Nanobody variants against the ribonuclease P protein component

Target, ribonuclease P protein component: MPVTTLPVNKFPVQIGFSASTRRFPHATDRNRIKRLSREAWRLQKQELYDHLHAESRQLAVFLIYTDKKIADFSTLQAKISVILKQLKNSY

Starting nanobody, numbered sequentially along the chain: QVQLQESGGGLVQAGGSLRLSCAASGSIEDADLMTWYRQAPGKQREWVATMNDDDNTGYASSVEGRFTLSRDNAKNTVYLQMNSLKPEDTAVYYCNLYIDDEHYWGQGTQVTVSS

Here is the predicted structure of the unmutated complex.
């Protein structure tokens, strides 16, 4: 799941979720992917946000879903946990 | 293969407005990210703003509140509305599309803001 990170702004994090129309032509599938990704992020984001606040740093993050199949929530949650850890360690 | 052409740059006085356009030779609906960068003489290229396929946007703090991204899928065009321009906004502005793990770039359009 690729991540594009961008320079510091005044917010802790600006976050966007996408699922490619080319890979997922049905809007219901794209909406499900985005809804699951947003929920997985929401449940785990606090440690990153606390860290960025303590460091006076801000990020813009755009998560792009690139798998060919829709992962179940537990798989997606685990992948987002790794992304959040990597962001904390890098910023 | 997508080709991009920026337009709408020019000379404007401080406080003025410009709208940049980025016309694509193919559908922009396939793009995961649509981004504007800028580069002033002697400086590194700077991120300005990004929009994803769901119209979520992010802006650099130096332009937030003054610049607005938008697009028109029917015209395969991405726009950057630039208001309240300052001399420090002077740069060549580049459009970028991120499609299927590849970046596509335009040749840039010059924006010059005089005081």
């Amino acid at each position: 799941m690729p991540v594009t990170t961008l320079p510091v702004n005044k917010f802790p994090v600006q976050i966007g979720f996408s699922a490619s129309t080319r890979r997922f032509p049905h809007a219901t599938d794209r909406n499900r992917i985005k809804r699951l990704s947003r929920e997985a992020w929401r449940l785990q984001k606090q440690e990153l946000y606390d860290h960025l606040h303590a460091e006076s740093r801000q990020l813009a993050v755009f998560l792009i879903y690139t798998d060919k199949k829709i992962a179940d929530f537990s798989t997606l949650q685990a992948k987002i946990s790794v992304i959040l850890k990597q962001l904390k360690n890098s910023y | 293969q997508v080709q991009l052409q920026e337009s709408g740059g020019g000379l404007v006085q401080a406080g003025g407005s410009l709208r940049l356009s980025c016309a694509a030779s193919g559908s922009i609906e396939d793009a995961d990210l649509m981004t504007w960068y800028r580069q002033a003489p002697g400086k590194q290229r700077e991120w300005v703003a990004t929009m994803n396929d769901d119209d979520n946007t992010g802006y650099a703090s130096s332009v937030e509140g003054r610049f607005t991204l938008s697009r028109d899928n029917a015209k395969n065009t991405v726009y950057l509305q630039m208001n309240s321009l300052k001399p420090e906004d002077t740069a060549v502005y580049y459009c970028n599309l991120y499609i299927d793990d590849e970046h596509y770039w335009g040749q840039g359009t010059q924006v010059t803001v005089s005081s």

All structures and binding changes here are computed predictions, not laboratory measurements.

Variant 1. D53S/D101R is made on the starting binder, the first template. Asp53 in CDR2 grazes target Ser18, Ala19 and Thr21, while Asp101 in CDR3 lightly touches target Arg23. The predicted verdict is much worse binding, and the template stays. The variant has no reliable pose from which to read contacts. Removing two negative charges and adding a positive one near a target arginine may be unfavorable, but the mutations cannot be judged separately.

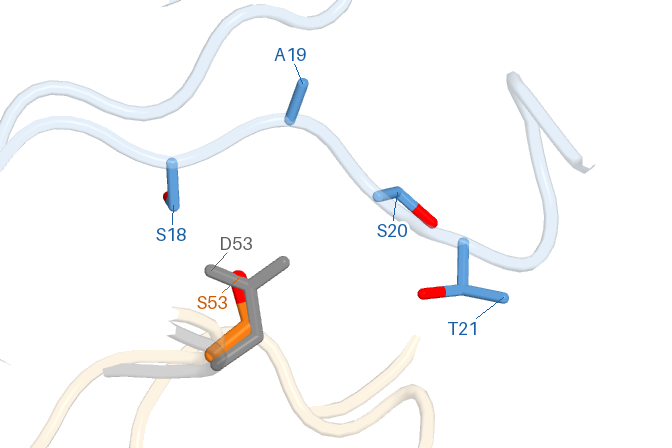
D53S laid onto the earlier pose near target Ser18, Ala19, Ser20 and Thr21, with the old side chain gray, the new one orange and target residues blue. Only one of the repeated predictions is pictured each time, with dashes for its possible hydrogen bonds; a bond that most other predictions lack is treated as absent in the text.

Variant 2. N52R/G58A changes two CDR2 residues. Asn52 hydrogen-bonds to the backbone of target Phe17 and rests against Ser18 and Phe62, and Gly58 only brushes target Gln14 and Phe62. The pair is evaluated as strongly detrimental to predicted binding and is dropped. No dependable arrangement emerges. A long, charged arginine may not fit where asparagine lies against the target strand, though this variant does not isolate it.

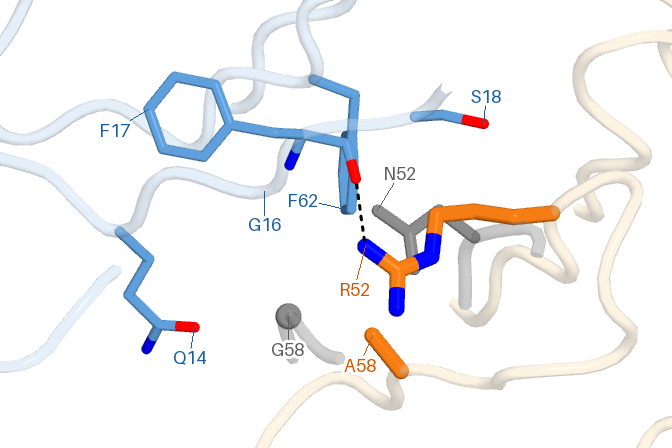
N52R and G58A with target Gln14, Gly16, Phe17, Ser18 and Phe62.

Variant 3. L33I/D100R alters CDR1 and CDR3. Leu33 lies against target Phe62 and Ile64, and Asp100 forms a salt bridge with target Arg22. Grafting these mutations onto the template loosens its predicted grip, so neither is kept. The pose is uncertain. Arginine would turn an attractive charge pair into a repulsive one, and isoleucine's branch near the backbone could disturb the hydrophobic fit. Either might contribute.

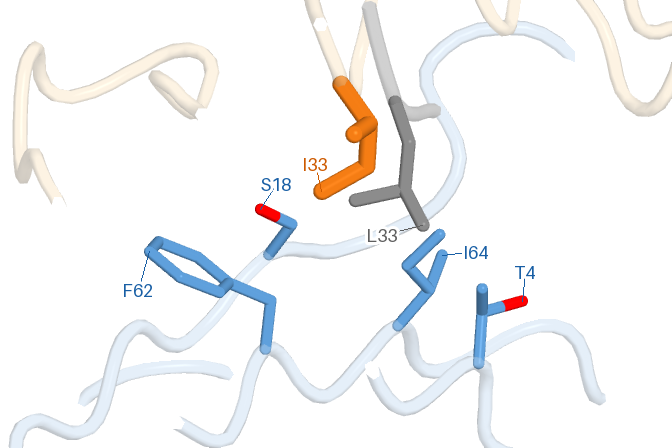
L33I with target Thr4, Ser18, Phe62 and Ile64.

Variant 4. N56V replaces a CDR2 asparagine that sits against target Gly16. Applied to this binder, it is predicted to benefit binding, and the variant becomes the template. Val56 makes only light contact with target Ile15, Gly16 and Phe62. Elsewhere, binder Trp47 gains contact with target Val8, and binder Glu64 forms a salt bridge with target Lys10. A small nonpolar side chain plausibly suits this largely nonpolar patch better than an amide, although the gain may come partly from those more distant contacts.

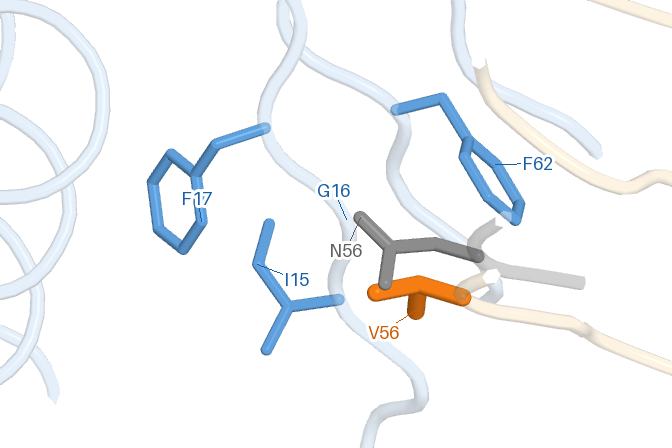
N56V with target Ile15, Gly16, Phe17 and Phe62.

Variant 5. T50S removes a methyl group from a CDR2 threonine that contacts target Phe62. Predicted affinity is about level with the template, which is retained. Ser50 still reaches Phe62, suggesting that the methyl is dispensable. Binder Leu33 loses target Thr4, and binder Trp47 loses target Leu6 and Val8, so these contacts near the target's N-terminus seem to matter little.

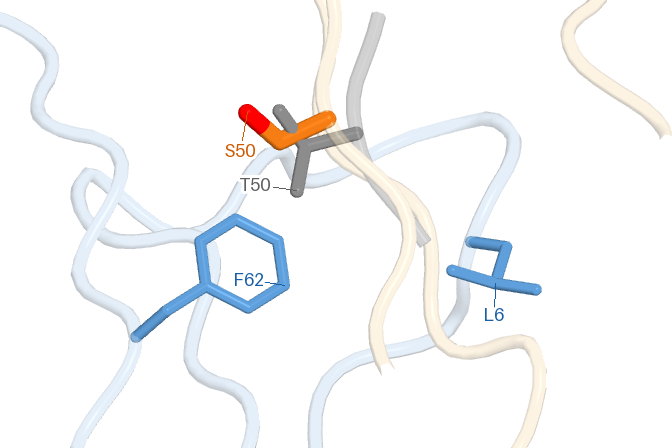
T50S with target Leu6 and Phe62.

Variant 6. N52D swaps an amide for a carboxylate of nearly the same shape. In the current template, Asn52 hydrogen-bonds to target Ser18 and the Phe17 backbone, and touches Phe62. Computed against the template, the outcome is strongly negative for binding, and Asn52 stays. No trustworthy pose is found. Aspartate cannot donate a side-chain hydrogen bond and would put a charge beside an aromatic ring, so shape alone appears insufficient here.

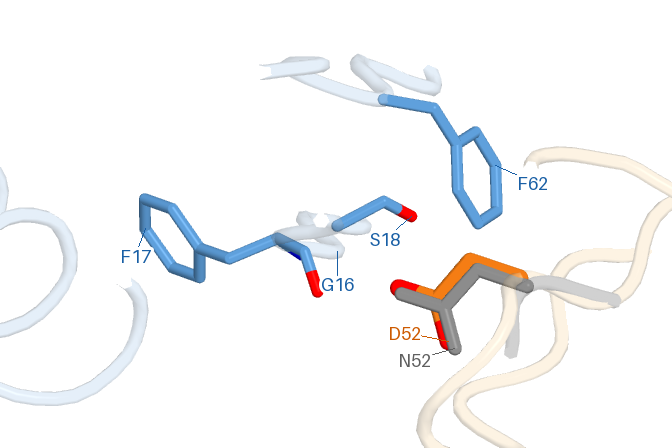
N52D laid onto the earlier pose, with target Gly16, Phe17, Ser18 and Phe62.

Variant 7. N52T/D53Y/D100E changes three polar contacts. Binder Asn52 bonds to target Phe17 and Ser18. Binder Asp53 now hydrogen-bonds to Ser18 and pairs with target Lys34, while Asp100 hydrogen-bonds to target Ser20 and pairs with Arg22. The verdict on predicted binding is far worse, and all three are discarded. The binder cannot be placed with confidence. Threonine shortens the reach at 52, tyrosine removes the charge at 53 and glutamate moves the charge outward at 100, but their shares of the loss are unknown.

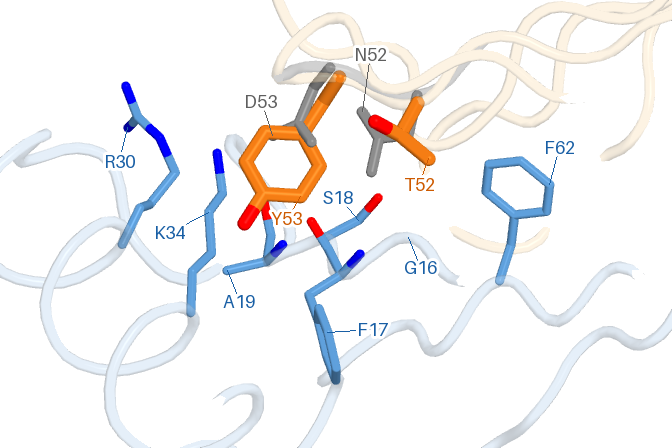
D53Y and N52T laid onto the earlier pose, with target residues including Phe17, Ser18, Lys34 and Phe62.

Variant 8. D53Y is tested alone, replacing the aspartate that links Ser18 on a target strand with Lys34 on a target helix. It is evaluated as highly detrimental to predicted binding and is not kept. Its pose is unresolved. This mutation is thus enough for a large loss, probably because tyrosine gives up the salt bridge and adds bulk. The setbacks with both serine and tyrosine are consistent with a need for the carboxylate.

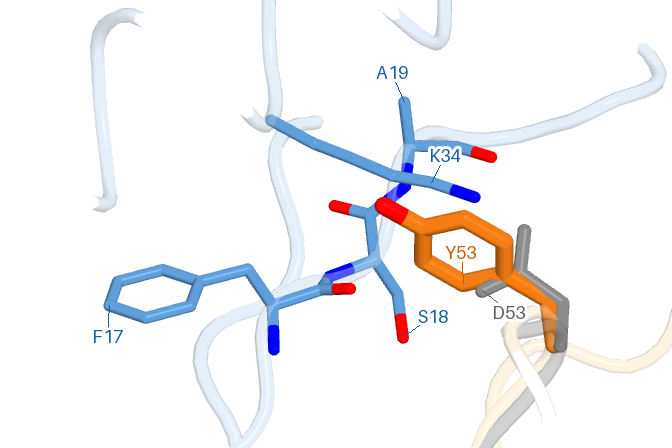
D53Y laid onto the earlier pose, with target Phe17, Ser18, Ala19 and Lys34.

Variant 9. N52W puts an indole in place of the CDR2 amide that meets target Phe17, Ser18 and Phe62. Adding it to the template greatly weakens the predicted grip, and the template stands. There is no credible pose. Tryptophan is probably too large for the site. With arginine, aspartate and threonine also appearing only in much poorer variants, asparagine's combination of small size, neutrality and hydrogen bonding seems hard to replace.

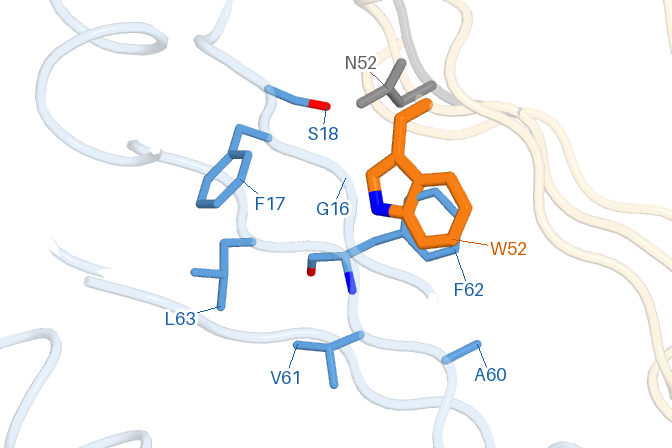
N52W laid onto the earlier pose, with target residues including Gly16, Phe17, Ser18 and Phe62.

Variant 10. Y98W enlarges the CDR3 aromatic that leans on target Ile64. In this binder it is predicted to be neutral for binding, so Tyr98 remains. Trp98 keeps the Ile64 contact, while binder Leu33 and Trp47 again lose target Thr4, Leu6 and Val8. Either ring apparently covers the isoleucine adequately.

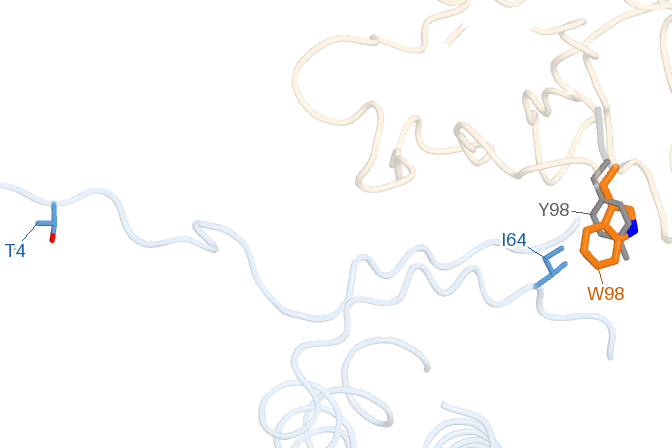
Y98W with target Thr4 and Ile64.

Variant 11. D53Q/G58Y replaces binder Asp53, the partner of target Ser18 and Lys34, and binder Gly58, which skims target Gln14 and Phe62. Predicted affinity shows a large loss, and the pair is set aside. The pose is too uncertain to give contacts. Glutamine can hydrogen-bond but cannot form a salt bridge, matching the earlier pattern at 53. Tyrosine may also crowd the space left by glycine.

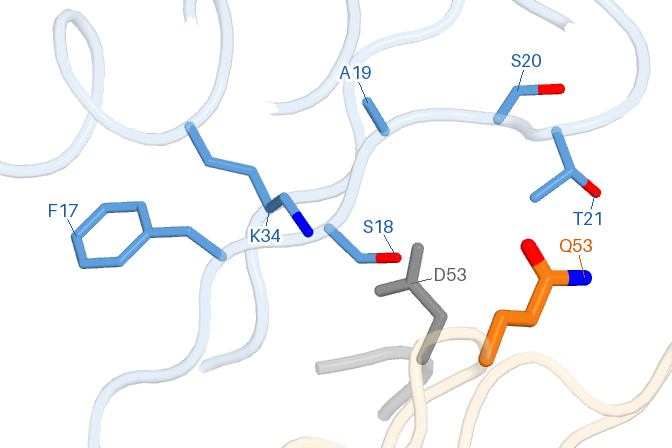
D53Q with target residues including Ser18, Ala19 and Lys34.

Variant 12. D54F/G58M introduces two hydrophobic side chains into CDR2. Asp54 makes a second salt bridge to target Lys34, and Gly58 lies just within reach of target Gln14 and Phe62. Relative to the template, the computed outcome is sharply negative for binding, and neither mutation is carried forward. No convincing complex results. The lost charge pair, methionine's length or both could be responsible.

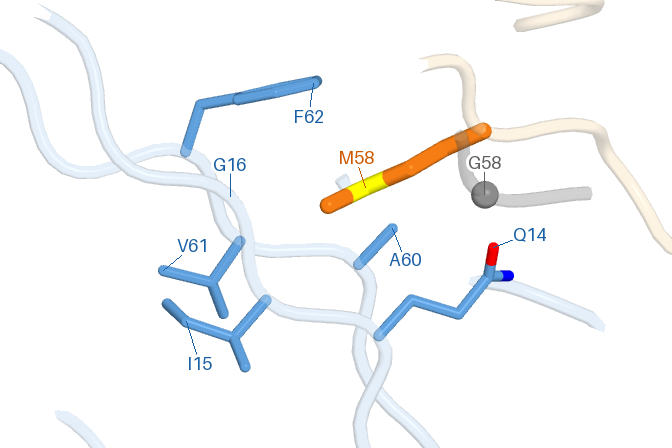
G58M with target residues including Gln14, Gly16, Ala60 and Phe62.

Variant 13. D32H/G58N changes CDR1 and CDR2. Asp32 touches target Ile64 and hydrogen-bonds through its backbone to target Ser18, while Gly58 has its faint contacts with Gln14 and Phe62. The predicted binding verdict is much worse, leaving the template in place. The variant finds no reliable position. Asparagine may be too large or polar beside Phe62, or histidine may fit poorly at 32, but the former contacts do not settle the cause.

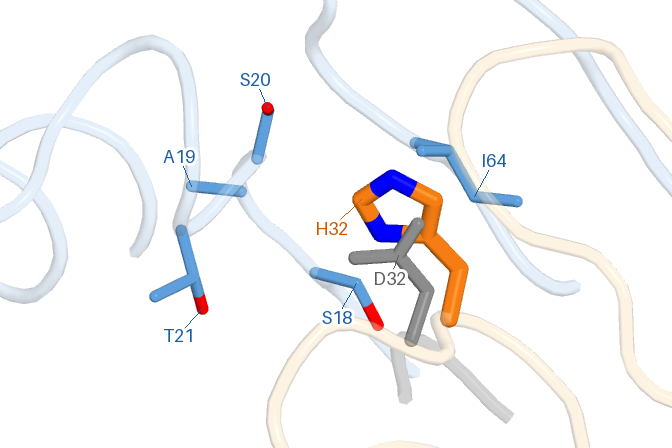
D32H with target Ser18, Ala19, Ser20, Thr21 and Ile64.

Variant 14. D32L/M34I/G58A revisits binder Asp32, next to target Ser18 and Ile64, and binder Gly58, near target Gln14 and Phe62. It also changes CDR1 Met34, which has no consistent target contact. The combination is evaluated as beneficial for predicted binding and becomes the template. Leu32 rests on target Ser20, Ala58 now sits firmly against Gln14 and Phe62, and Ile34 makes no lasting contact. The contacts of binder Leu33 and Trp47 with target Thr4, Leu6 and Val8 are lost.

Alanine may fill a gap too small for tyrosine, methionine or asparagine, although no single mutation can be credited. Its presence here also points to N52R as the likelier problem in variant 2.

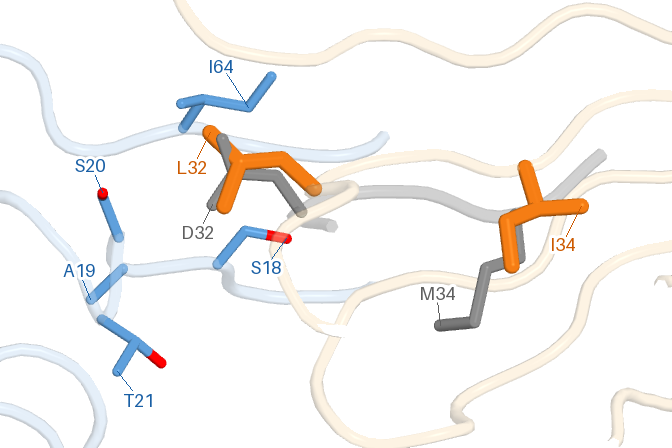
D32L and M34I with target Ser18, Ala19, Ser20, Thr21 and Ile64.

Variant 15. L32I rearranges the CDR1 side chain that rests on target Ser20. Placing it on the template leaves the predicted grip essentially unchanged, and Leu32 is retained. Ile32 keeps Ser20 and also reaches target Ile64. The added contact brings no evident advantage, suggesting that either aliphatic shape is acceptable.

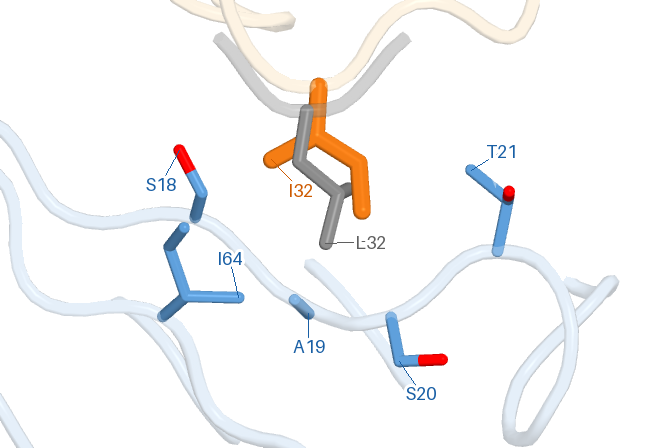
L32I with target Ser18, Ala19, Ser20, Thr21 and Ile64.

Variant 16. D55G/Y59L changes two CDR2 residues. Asp55 has no persistent target contact, and Tyr59 hydrogen-bonds through its backbone to target Gln14. Applied together, they are predicted to benefit binding, and the variant becomes the template. Gly55 remains out of contact, Leu59 just brushes target Pro7, and the pose shifts. Binder Leu32 moves from target Ser20 to Ser18 and Ala19, and Val56 gains target Gln14. Binder Trp47 leaves target Ala60, and Asn52 loses its bond to the Phe17 backbone.

The new side chains' own contacts do not explain the gain, though glycine may let the loop settle differently. Asn52's bond to Phe17 is apparently not the whole reason that position resists substitution.

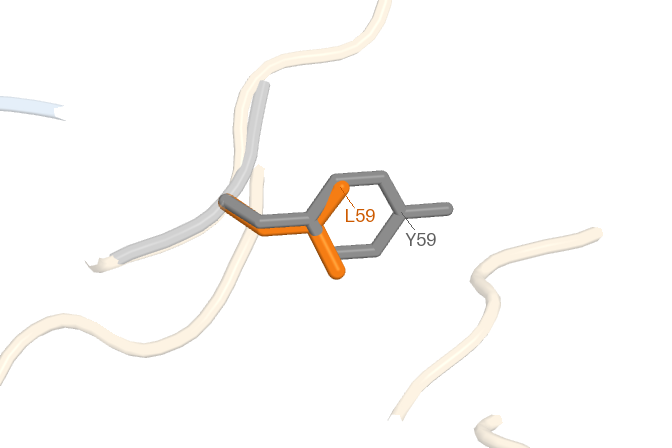
Y59L, with the old binder laid onto the new pose and no target residue close enough to be drawn.

The best design overall is variant 16, carrying D32L/M34I/D55G/N56V/G58A/Y59L. It is predicted to bind far better than the starting nanobody, with moderate confidence in the modelled interface.

Final sequence: QVQLQESGGGLVQAGGSLRLSCAASGSIEDALLITWYRQAPGKQREWVATMNDDGVTALASSVEGRFTLSRDNAKNTVYLQMNSLKPEDTAVYYCNLYIDDEHYWGQGTQVTVSS

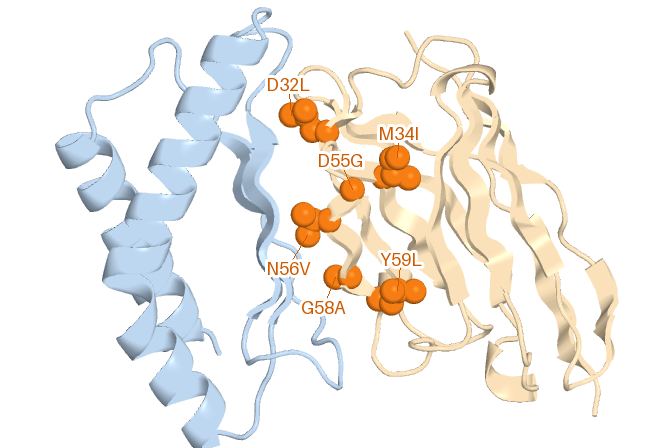
The whole final complex, with the target pale blue, the binder pale orange and side chains that differ from the start shown as orange spheres.

The predictions favor a binder that covers the target's strand surface with compact, uncharged side chains. Binder Leu33, Thr50, Asn52, Val56 and Ala58 gather around target Phe62, while Leu33 and Tyr98 cover Ile64 and the Thr57 backbone hydrogen-bonds to Gln14. Asparagine is preferred at 52 and valine over asparagine at 56. Alanine at 58 and an aliphatic residue at 32 are supported as part of a combination. Serine at 50, tryptophan at 98 and isoleucine at 32 are tolerated without clear gain.

Around this patch, the predictions favor acidic side chains facing the target's basic residues. Binder Asp53 and Asp54 pair with Lys34, with Asp53 also bonding to Ser18. Binder Asp100 lies against Arg22, and Asp101 pairs with Arg22 and Arg23. The evidence is most direct for Asp53, since the others are changed only in combinations. The modelled results argue against neutralizing or reversing these charges, replacing Asn52, or putting anything larger than alanine at 58.